User: The target is a DUF3800 domain-containing protein from Dehalococcoidia.

Target sequence: MEKIKALYMFLDESADSTKHRATVDTPSVTLTVVGVSSPEVAIQTAKQLIQEGKAELVELCGACGYRVAKAVYEAVGDQAPVGMTVHQFDNAPKICELIKKWG

Starting binder: SDEAEKYFVQQDADNAEEELELMKDKDPKMYEFIQVAYNALQDILENGLDEVDEEAYGEEAAELLDEDVNVSAEDVKKVFFGYFFLFQLN

The predicted pose of the binder on its target:
């Protein structure tokens, strides 16, 4: 069975996209998860993995936001689907409480 | 382009509208909070992301939370508009 090769990117300013990545394989999907430090790194990562035949679909975490989603969609959207996690705004206070761990 | 930006914002606006319907009868205080997010998304759709006063929306929404919910306007802004950090993976 041919597998779908998916890329999931999450935004983290402290991430090194060559180190902070992992791949999960199932019989039907190869999922590569990559931490990206900026919109430019996200675009470069998506372009590279698509060109190498290692990604056919792109998913973005909700923390990426609209600016990163726009940039990735404009850069590779004619080559692969690009999706972004939909926000549930009633979660916002809980998320705000969690991010207090960072200072 | 503005069209790509509106594409993703419209998806969140549609979801926020569903949240509002749910909260209307369940949690009127959360309804008011989500209304600020919805209004911000509509402002983006009308005027563009770079023209929206993200700080003002964060401040308005944070003021609607109970005083014992110690949440900053800056953090609310980040959650509403994105470009924010990772939750830990692995």
């Amino acid at each position: 069975m041919e597998k779908i090769k998916a890329l999931y990117m999450f935004l983290d300013e402290s991430a090194d996209s060559t180190k902070h990545r992992a791949t999960v394989d199932t019989p039907s999907v190869t999922l590569t998860v990559v931490g990206v430090s900026s919109p430019e790194v996200a675009i470069q990562t998506a372009k590279q993995l698509i060109q190498e035949g290692k990604a056919e679909l792109v998913e973005l975490c909700g923390a990426c936001g609209y600016r990163v989603a726009k940039a990735v969609y404009e850069a590779v959207g004619d080559q692969a689907p690009v999706g972004m996690t939909v926000h549930q705004f009633d979660n916002a206070p809980k998320i705000c409480e969690l991010i207090k761990k960072w200072g | 382009s503005d069209e790509a930006e509106k594409y993703f914002v419209q998806q969140d606006a549609d979801n926020a509208e569903e949240e509002l319907e749910l909260m209307k009868d369940k949690d009127p205080k959360m309804y008011e909070f989500i209304q600020v997010a919805y209004n911000a998304l509509q402002d983006i759709l009308e005027n563009g992301l770079d023209e929206v006063d993200e700080e003002a929306y964060g401040e308005e929404a944070a003021e609607l939370l109970d005083e014992d919910v110690n949440v900053s306007a800056e953090d609310v802004k980040k959650v509403f508009f994105g470009y924010f950090f990772l939750f830990q993976l692995n």

Expert: All structures and binding effects here are computed rather than measured, so they may be mistaken.

User: Is N15Q/V69E/K78F/F84D an improvement or a regression over the starting binder?

Expert: A predicted improvement, and it becomes the reference. In the binder's fourth helix, K78 has no lasting contact, whereas F78 packs against target A63, I99 and W102, plausibly covering a hydrophobic patch. Binder E69 gains a backbone hydrogen bond to target K100. Binder Q15 keeps target V86 but loses the hydrogen bond to H87, and binder D84 gives up target A63 and I99. No single substitution can take the credit.

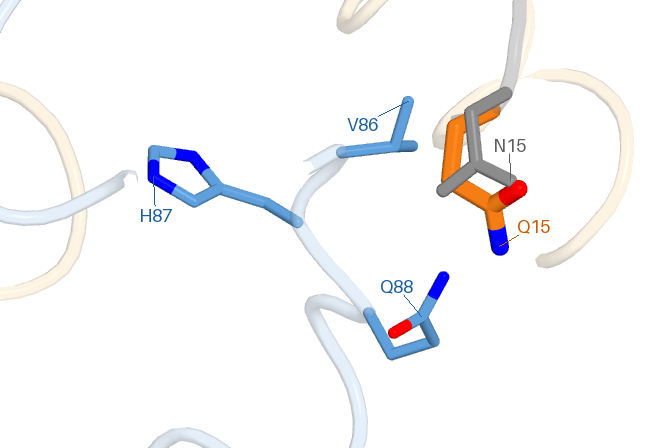
N15Q near target V86, H87 and Q88, with the old side chain gray, the new one orange and target residues blue. Throughout, dashed lines are the polar contacts of just the one model drawn; the text goes by what most predictions agree on, which may be fewer bonds.

User: I'm planning Q15N/V76L/F78K/D84F. What happens to binding?

Expert: Predicted binding decreases, so the reference stays. Binder N15 and F84 recover their original contacts, and L76 packs on target C96. That apparently cannot offset losing the binder's F78 ring from target I99 and W102, though the effects are entangled.

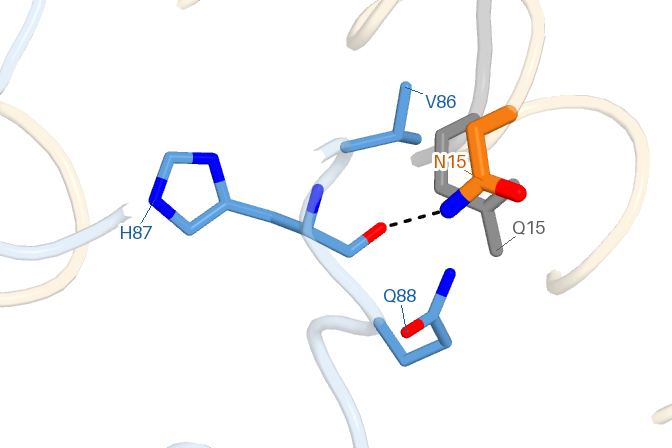
Q15N beside target V86, H87 and Q88.

User: Would F87W strengthen the binder's grip?

Expert: No, modelled binding stays roughly where it was, and F87 remains. In the binder's final loop, phenylalanine rests on target P39, while tryptophan only grazes target L11. The larger ring seems to add nothing useful.

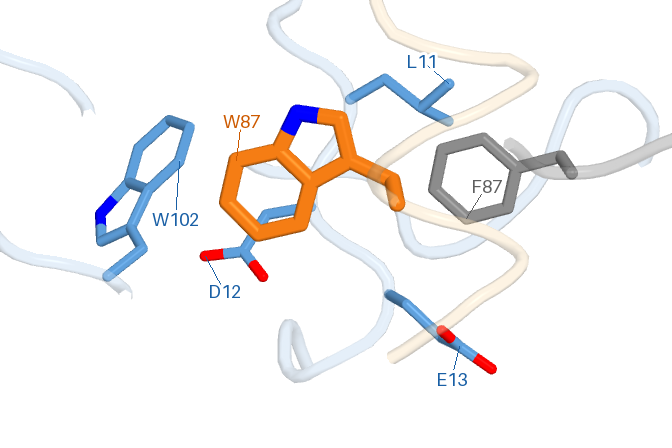
F87W with target L11, D12, E13 and W102, the old binder overlaid on the new pose.

User: Is F8I a step forward or back?

Expert: A step back in the predictions, so it is dropped. F8, in the binder's first helix, spans target A69, Y73, V82, G83 and M84. Isoleucine keeps A69 and M84 and picks up Y66 and K70, but loses the rest. A flat ring probably fills this helix-to-strand surface better than a branched chain.

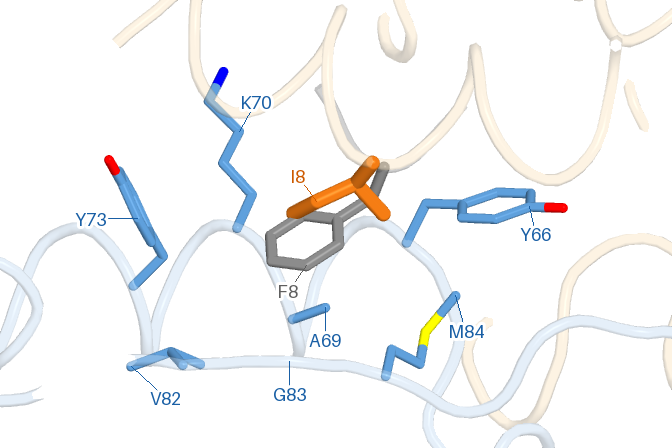
F8I among target Y66, A69, K70, Y73, V82, G83 and M84.

User: What happens with D12F/I34A/Y83H/D84F?

Expert: Predicted binding falls sharply, and the variant is discarded. It cannot be placed reliably on the target, so only the old contacts offer clues. Binder D12 hydrogen-bonds to target Y66 and the H87 backbone, which a phenylalanine side chain cannot do. Binder I34 packs on target F89 and D90, and binder Y83 on target L11, while D84 has no stable partner. Several losses may combine.

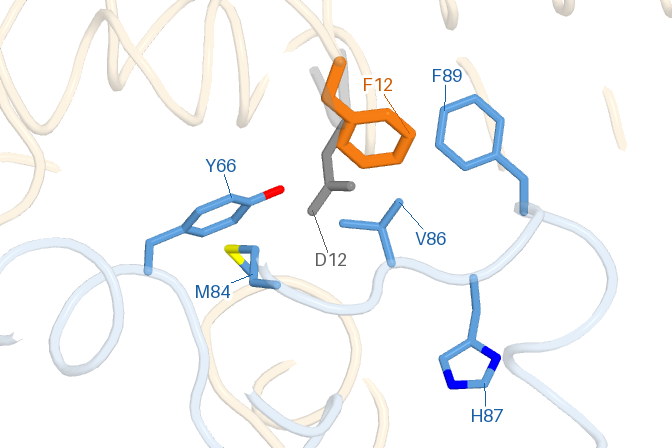
D12F with target Y66, M84, V86, H87 and F89.

User: Would D75E tighten the grip?

Expert: Yes, it strengthens predicted binding and gives a new reference. Both acids, in the binder's fourth helix, pack on target C96 and I99, but glutamate also forms a salt bridge with target K100. Its extra methylene likely supplies the reach. Binder E69 meanwhile loses its hydrogen bond to that lysine.

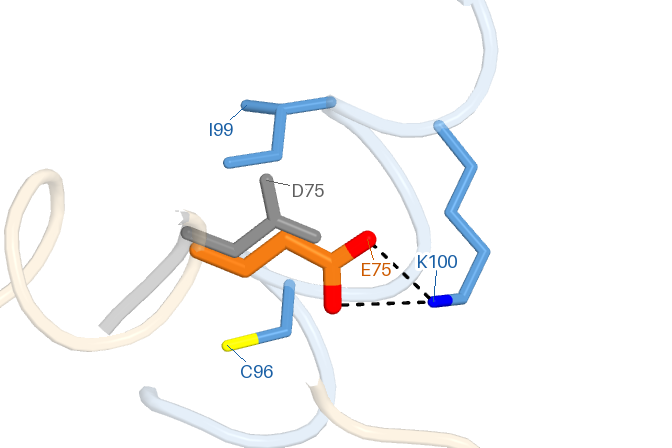
D75E beside target C96, I99 and K100.

User: How does Q15N/E75D/F78K/D84F compare with the reference?

Expert: It is a predicted regression and is not kept. Binder D75 loses the bridge to target K100, and K78 retains only target I99 from the hydrophobic patch. In the current reference, binder D84 has hydrogen bonds to the target's Y66 and R67 backbone and a salt bridge with R67; F84 trades these for A63 and I99. Binder position 15 touches target V86 either way.

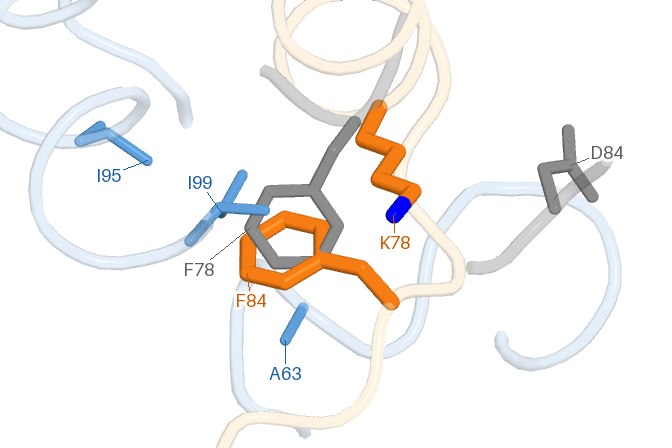
D84F and F78K with target A63, I95 and I99, the old binder overlaid on the new pose.

User: Suppose I introduce V9A/E69Q/V79Q/L89F. What does binding do?

Expert: It decreases in the model, so the reference holds. Binder A9 still meets target Y66, and Q79 still meets target A92 and I95, though a polar amide may suit them poorly. Binder Q69 only brushes target P93, and the binder's new F89 loses leucine's contact with target P39. The cause is not isolated.

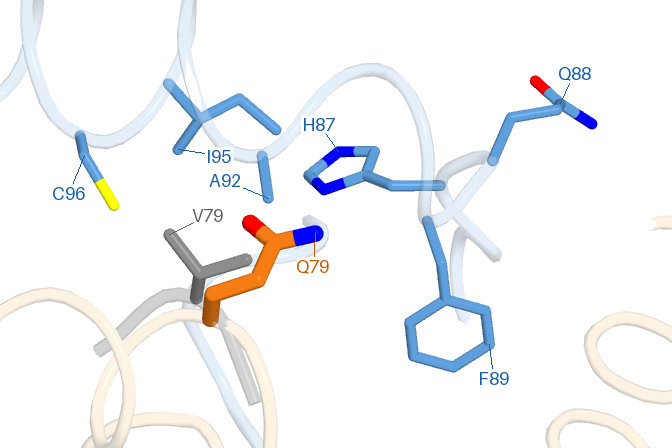
V79Q with target H87, Q88, F89, A92, I95 and C96.

User: Would F33N strengthen binding?

Expert: No, it greatly weakens the predicted grip, leaving no dependable bound arrangement, and is rejected. F33, in the binder's second helix, packs on target A92. That contact alone hardly explains so large a loss; the ring may also support the binder's fold, which a small polar residue would do poorly.

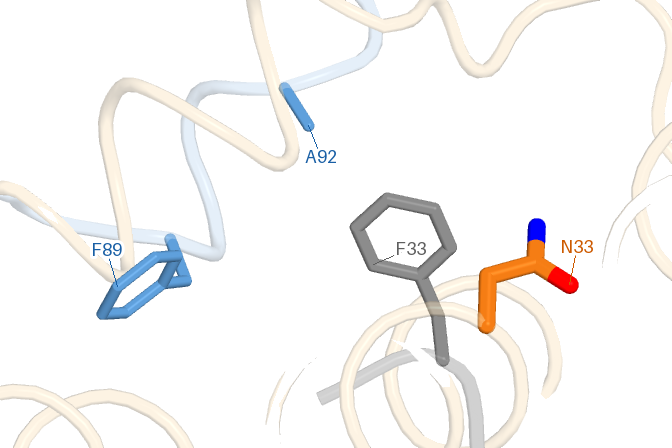
F33N near target F89 and A92, the variant overlaid on the earlier design's pose.

User: Is L41I an improvement or a regression?

Expert: Neither; it is predicted to perform on par, and L41 stays. From the binder's second helix, leucine touches target Y66 and F89, while isoleucine keeps only F89. Remaining hydrophobic against that ring may be enough.

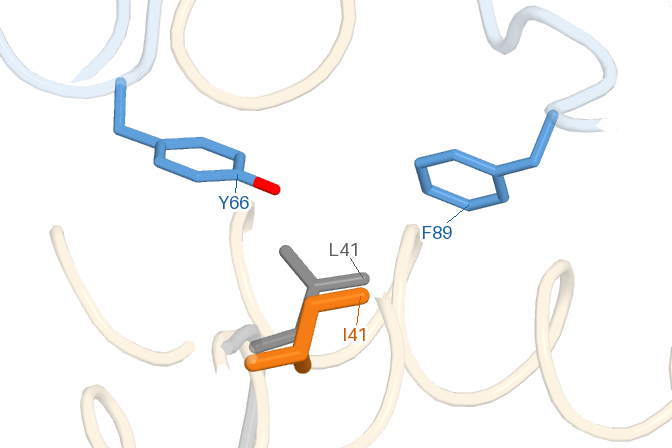
L41I beside target Y66 and F89.

User: I'm considering Q15E/M23E/F78L/D84F. What happens?

Expert: Computed binding decreases, and none of these carries forward. Binder E15 gains a hydrogen bond to target Q88, but E23 replaces methionine's packing on target D90 with a like charge that probably repels it. Binder L78 keeps target I99 without reaching W102, and F84 loses aspartate's polar bonds to target Y66 and R67.

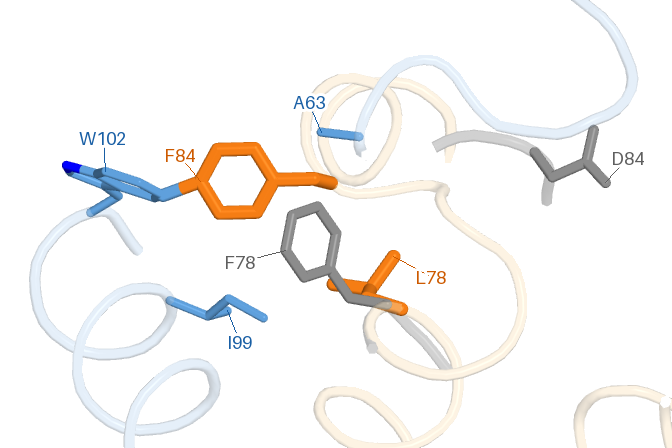
D84F and F78L with target A63, I99 and W102, the old binder overlaid on the new pose.

User: Would F81L improve the hold?

Expert: No, the predicted hold weakens, so F81 stays. This residue in the binder's fourth helix only skims target G65 and Y66, and leucine skims G65. The contacts do not explain the loss; packing within the binder might.

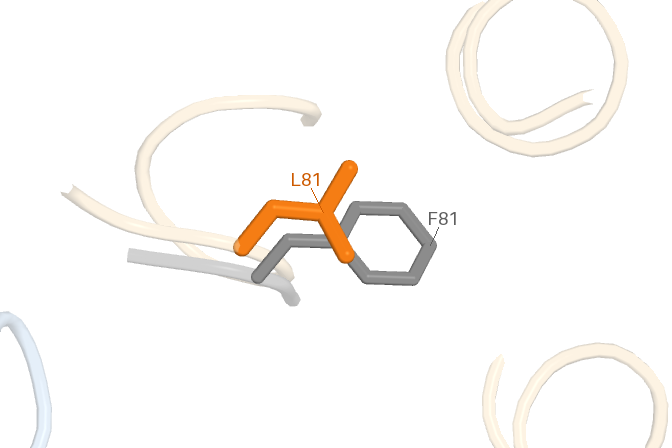
F81L, with no target residue close enough to be drawn.

User: Is D2A/A16S better or worse than the reference?

Expert: Far worse in the predictions, and it is set aside. Binder position 2 has no lasting target contact either way, and S16 still touches target F89. Nearby, binder D12 loses that ring, and binder Q11 loses target M84 and V86. A hydroxyl against the ring may unsettle the first helix, but removing D2 could matter too.

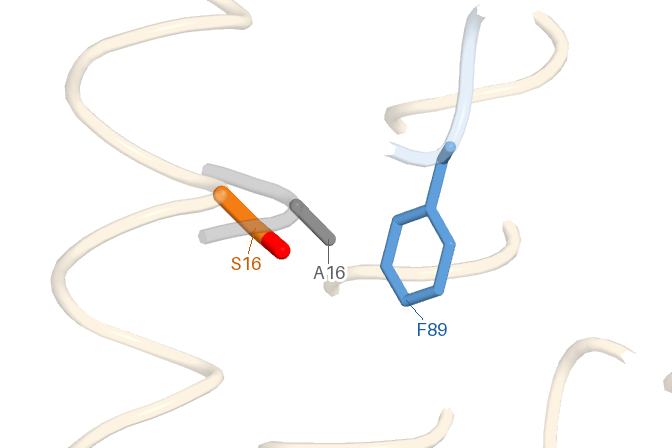
A16S beside target F89.

User: What happens to binding if I make E19V?

Expert: It is expected to decrease, so E19 stays. Despite sitting near the target's acidic D90, this first-helix glutamate packs on target Q88 and F89 and hydrogen-bonds to the backbone of F89 and D90. Valine cannot make those bonds and only grazes D90, so they appear to outweigh any repulsion.

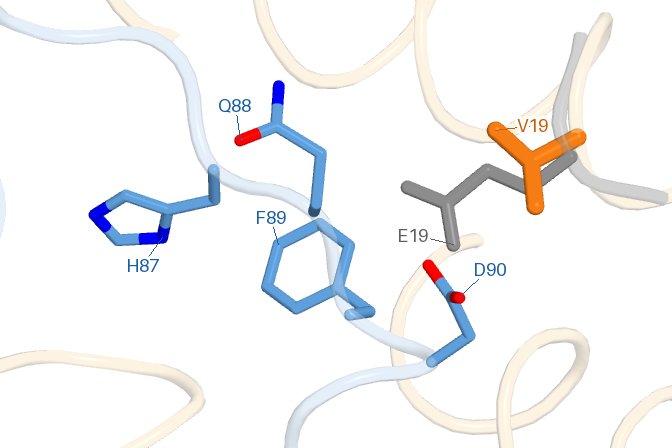
E19V with target H87, Q88, F89 and D90.

User: Would E69V/F87Y strengthen the grip?

Expert: Yes, predicted binding strengthens, and this becomes the reference. Binder V69 packs on target P93 as glutamate does, but without a charge against the nonpolar ring. Binder Y87 keeps target P39 and exchanges E13 for L11. Either could help, and the gain comes even though binder D84 loses its salt bridge with target R67.

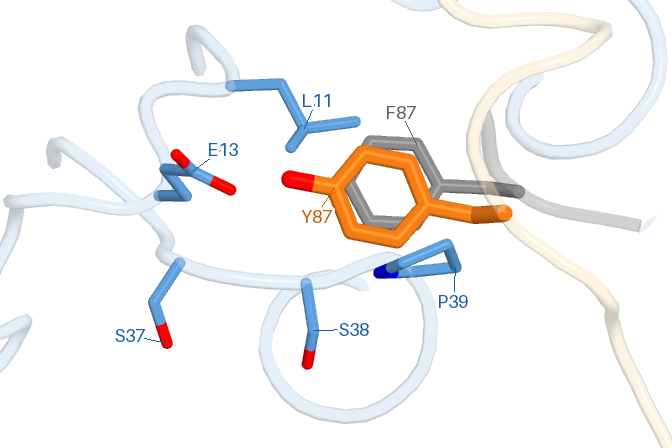
F87Y with target L11, E13, S37, S38 and P39.

User: Is A16G/F78V an improvement or a regression?

Expert: A modelled regression, so it is not adopted. Binder G16 nearly loses target F89, and glycine tends to loosen helices. Binder V78 keeps target I99 but misses W102, as leucine and lysine do. Both substitutions remove packing, and either may be responsible.

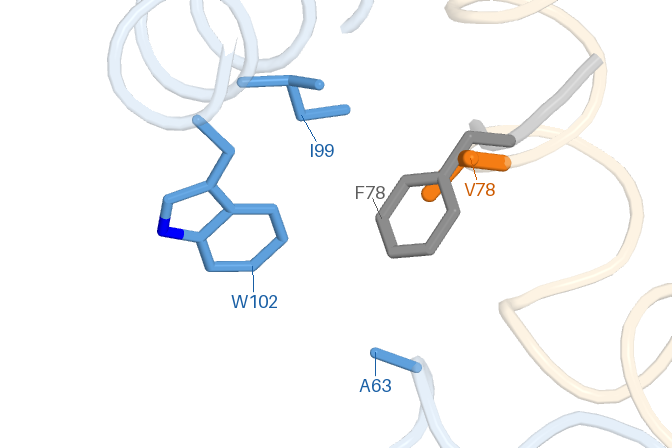
F78V with target A63, I99 and W102.

User: I'm planning V69L/D84S. What happens to binding?

Expert: Predicted binding decreases, leaving the reference unchanged. Binder L69 packs on target P93 just as valine does. In the final loop, binder S84 touches target R67 but loses aspartate's hydrogen bonds to Y66 and R67. That looks the likelier cause, though it is not tested alone.

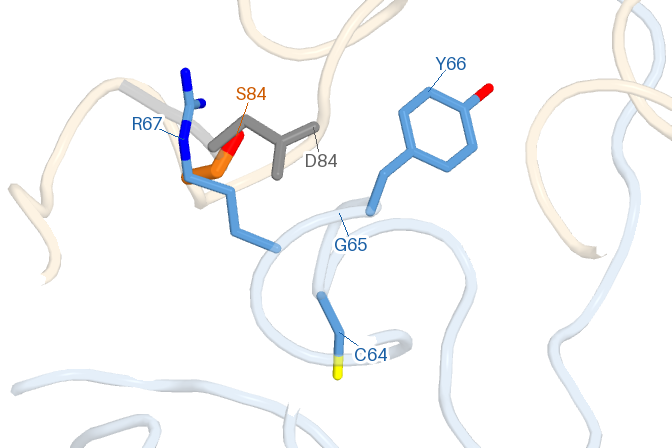
D84S with target C64, G65, Y66 and R67.

User: Which design comes out best, and what does this target want?

Expert: The E69V/F87Y variant, which differs from the start by N15Q/D75E/K78F/F84D/F87Y and is predicted to bind far better.

Final binder: SDEAEKYFVQQDADQAEEELELMKDKDPKMYEFIQVAYNALQDILENGLDEVDEEAYGEEAAELLDEDVNVSAEEVKFVFFGYDFLYQLN

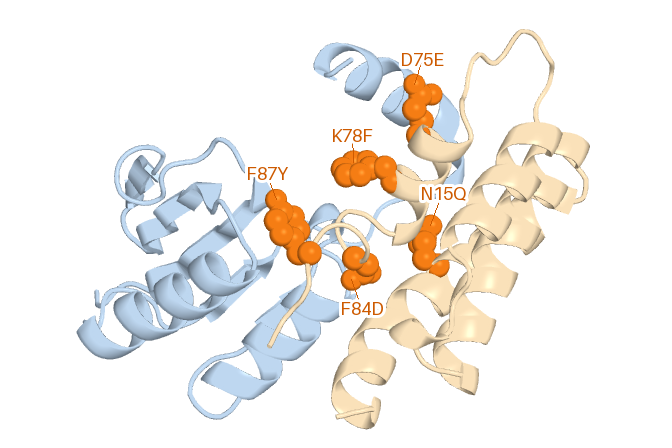
The whole final complex, with the target pale blue, the binder pale orange and side chains that differ from the start as orange spheres.

The predictions favor nonpolar packing around target Y66, F89 and A92, supplied by binder A16, F33, I34, V79 and leucine or isoleucine at 41. They favor aromatic rings at binder 8, against target Y73 and M84; at 78, against target I99 and W102; and at 87, against target P39.

They also favor well-placed acids: binder E75 reaching target K100, and binder D12, E19 and D84 hydrogen-bonding around target Y66, R67, F89 and D90. Single substitutions support F8, E19, F33, E75 and F81; the case for the other preferences rests mostly on contacts and combined changes.

The predictions argue against replacing binder F8, F33, F78 or F81 with smaller residues, even where target contact is sparse. Serine or glycine at binder 16 and an acid at binder 23 also look best avoided, as does removing an acid merely because it lies near target D90.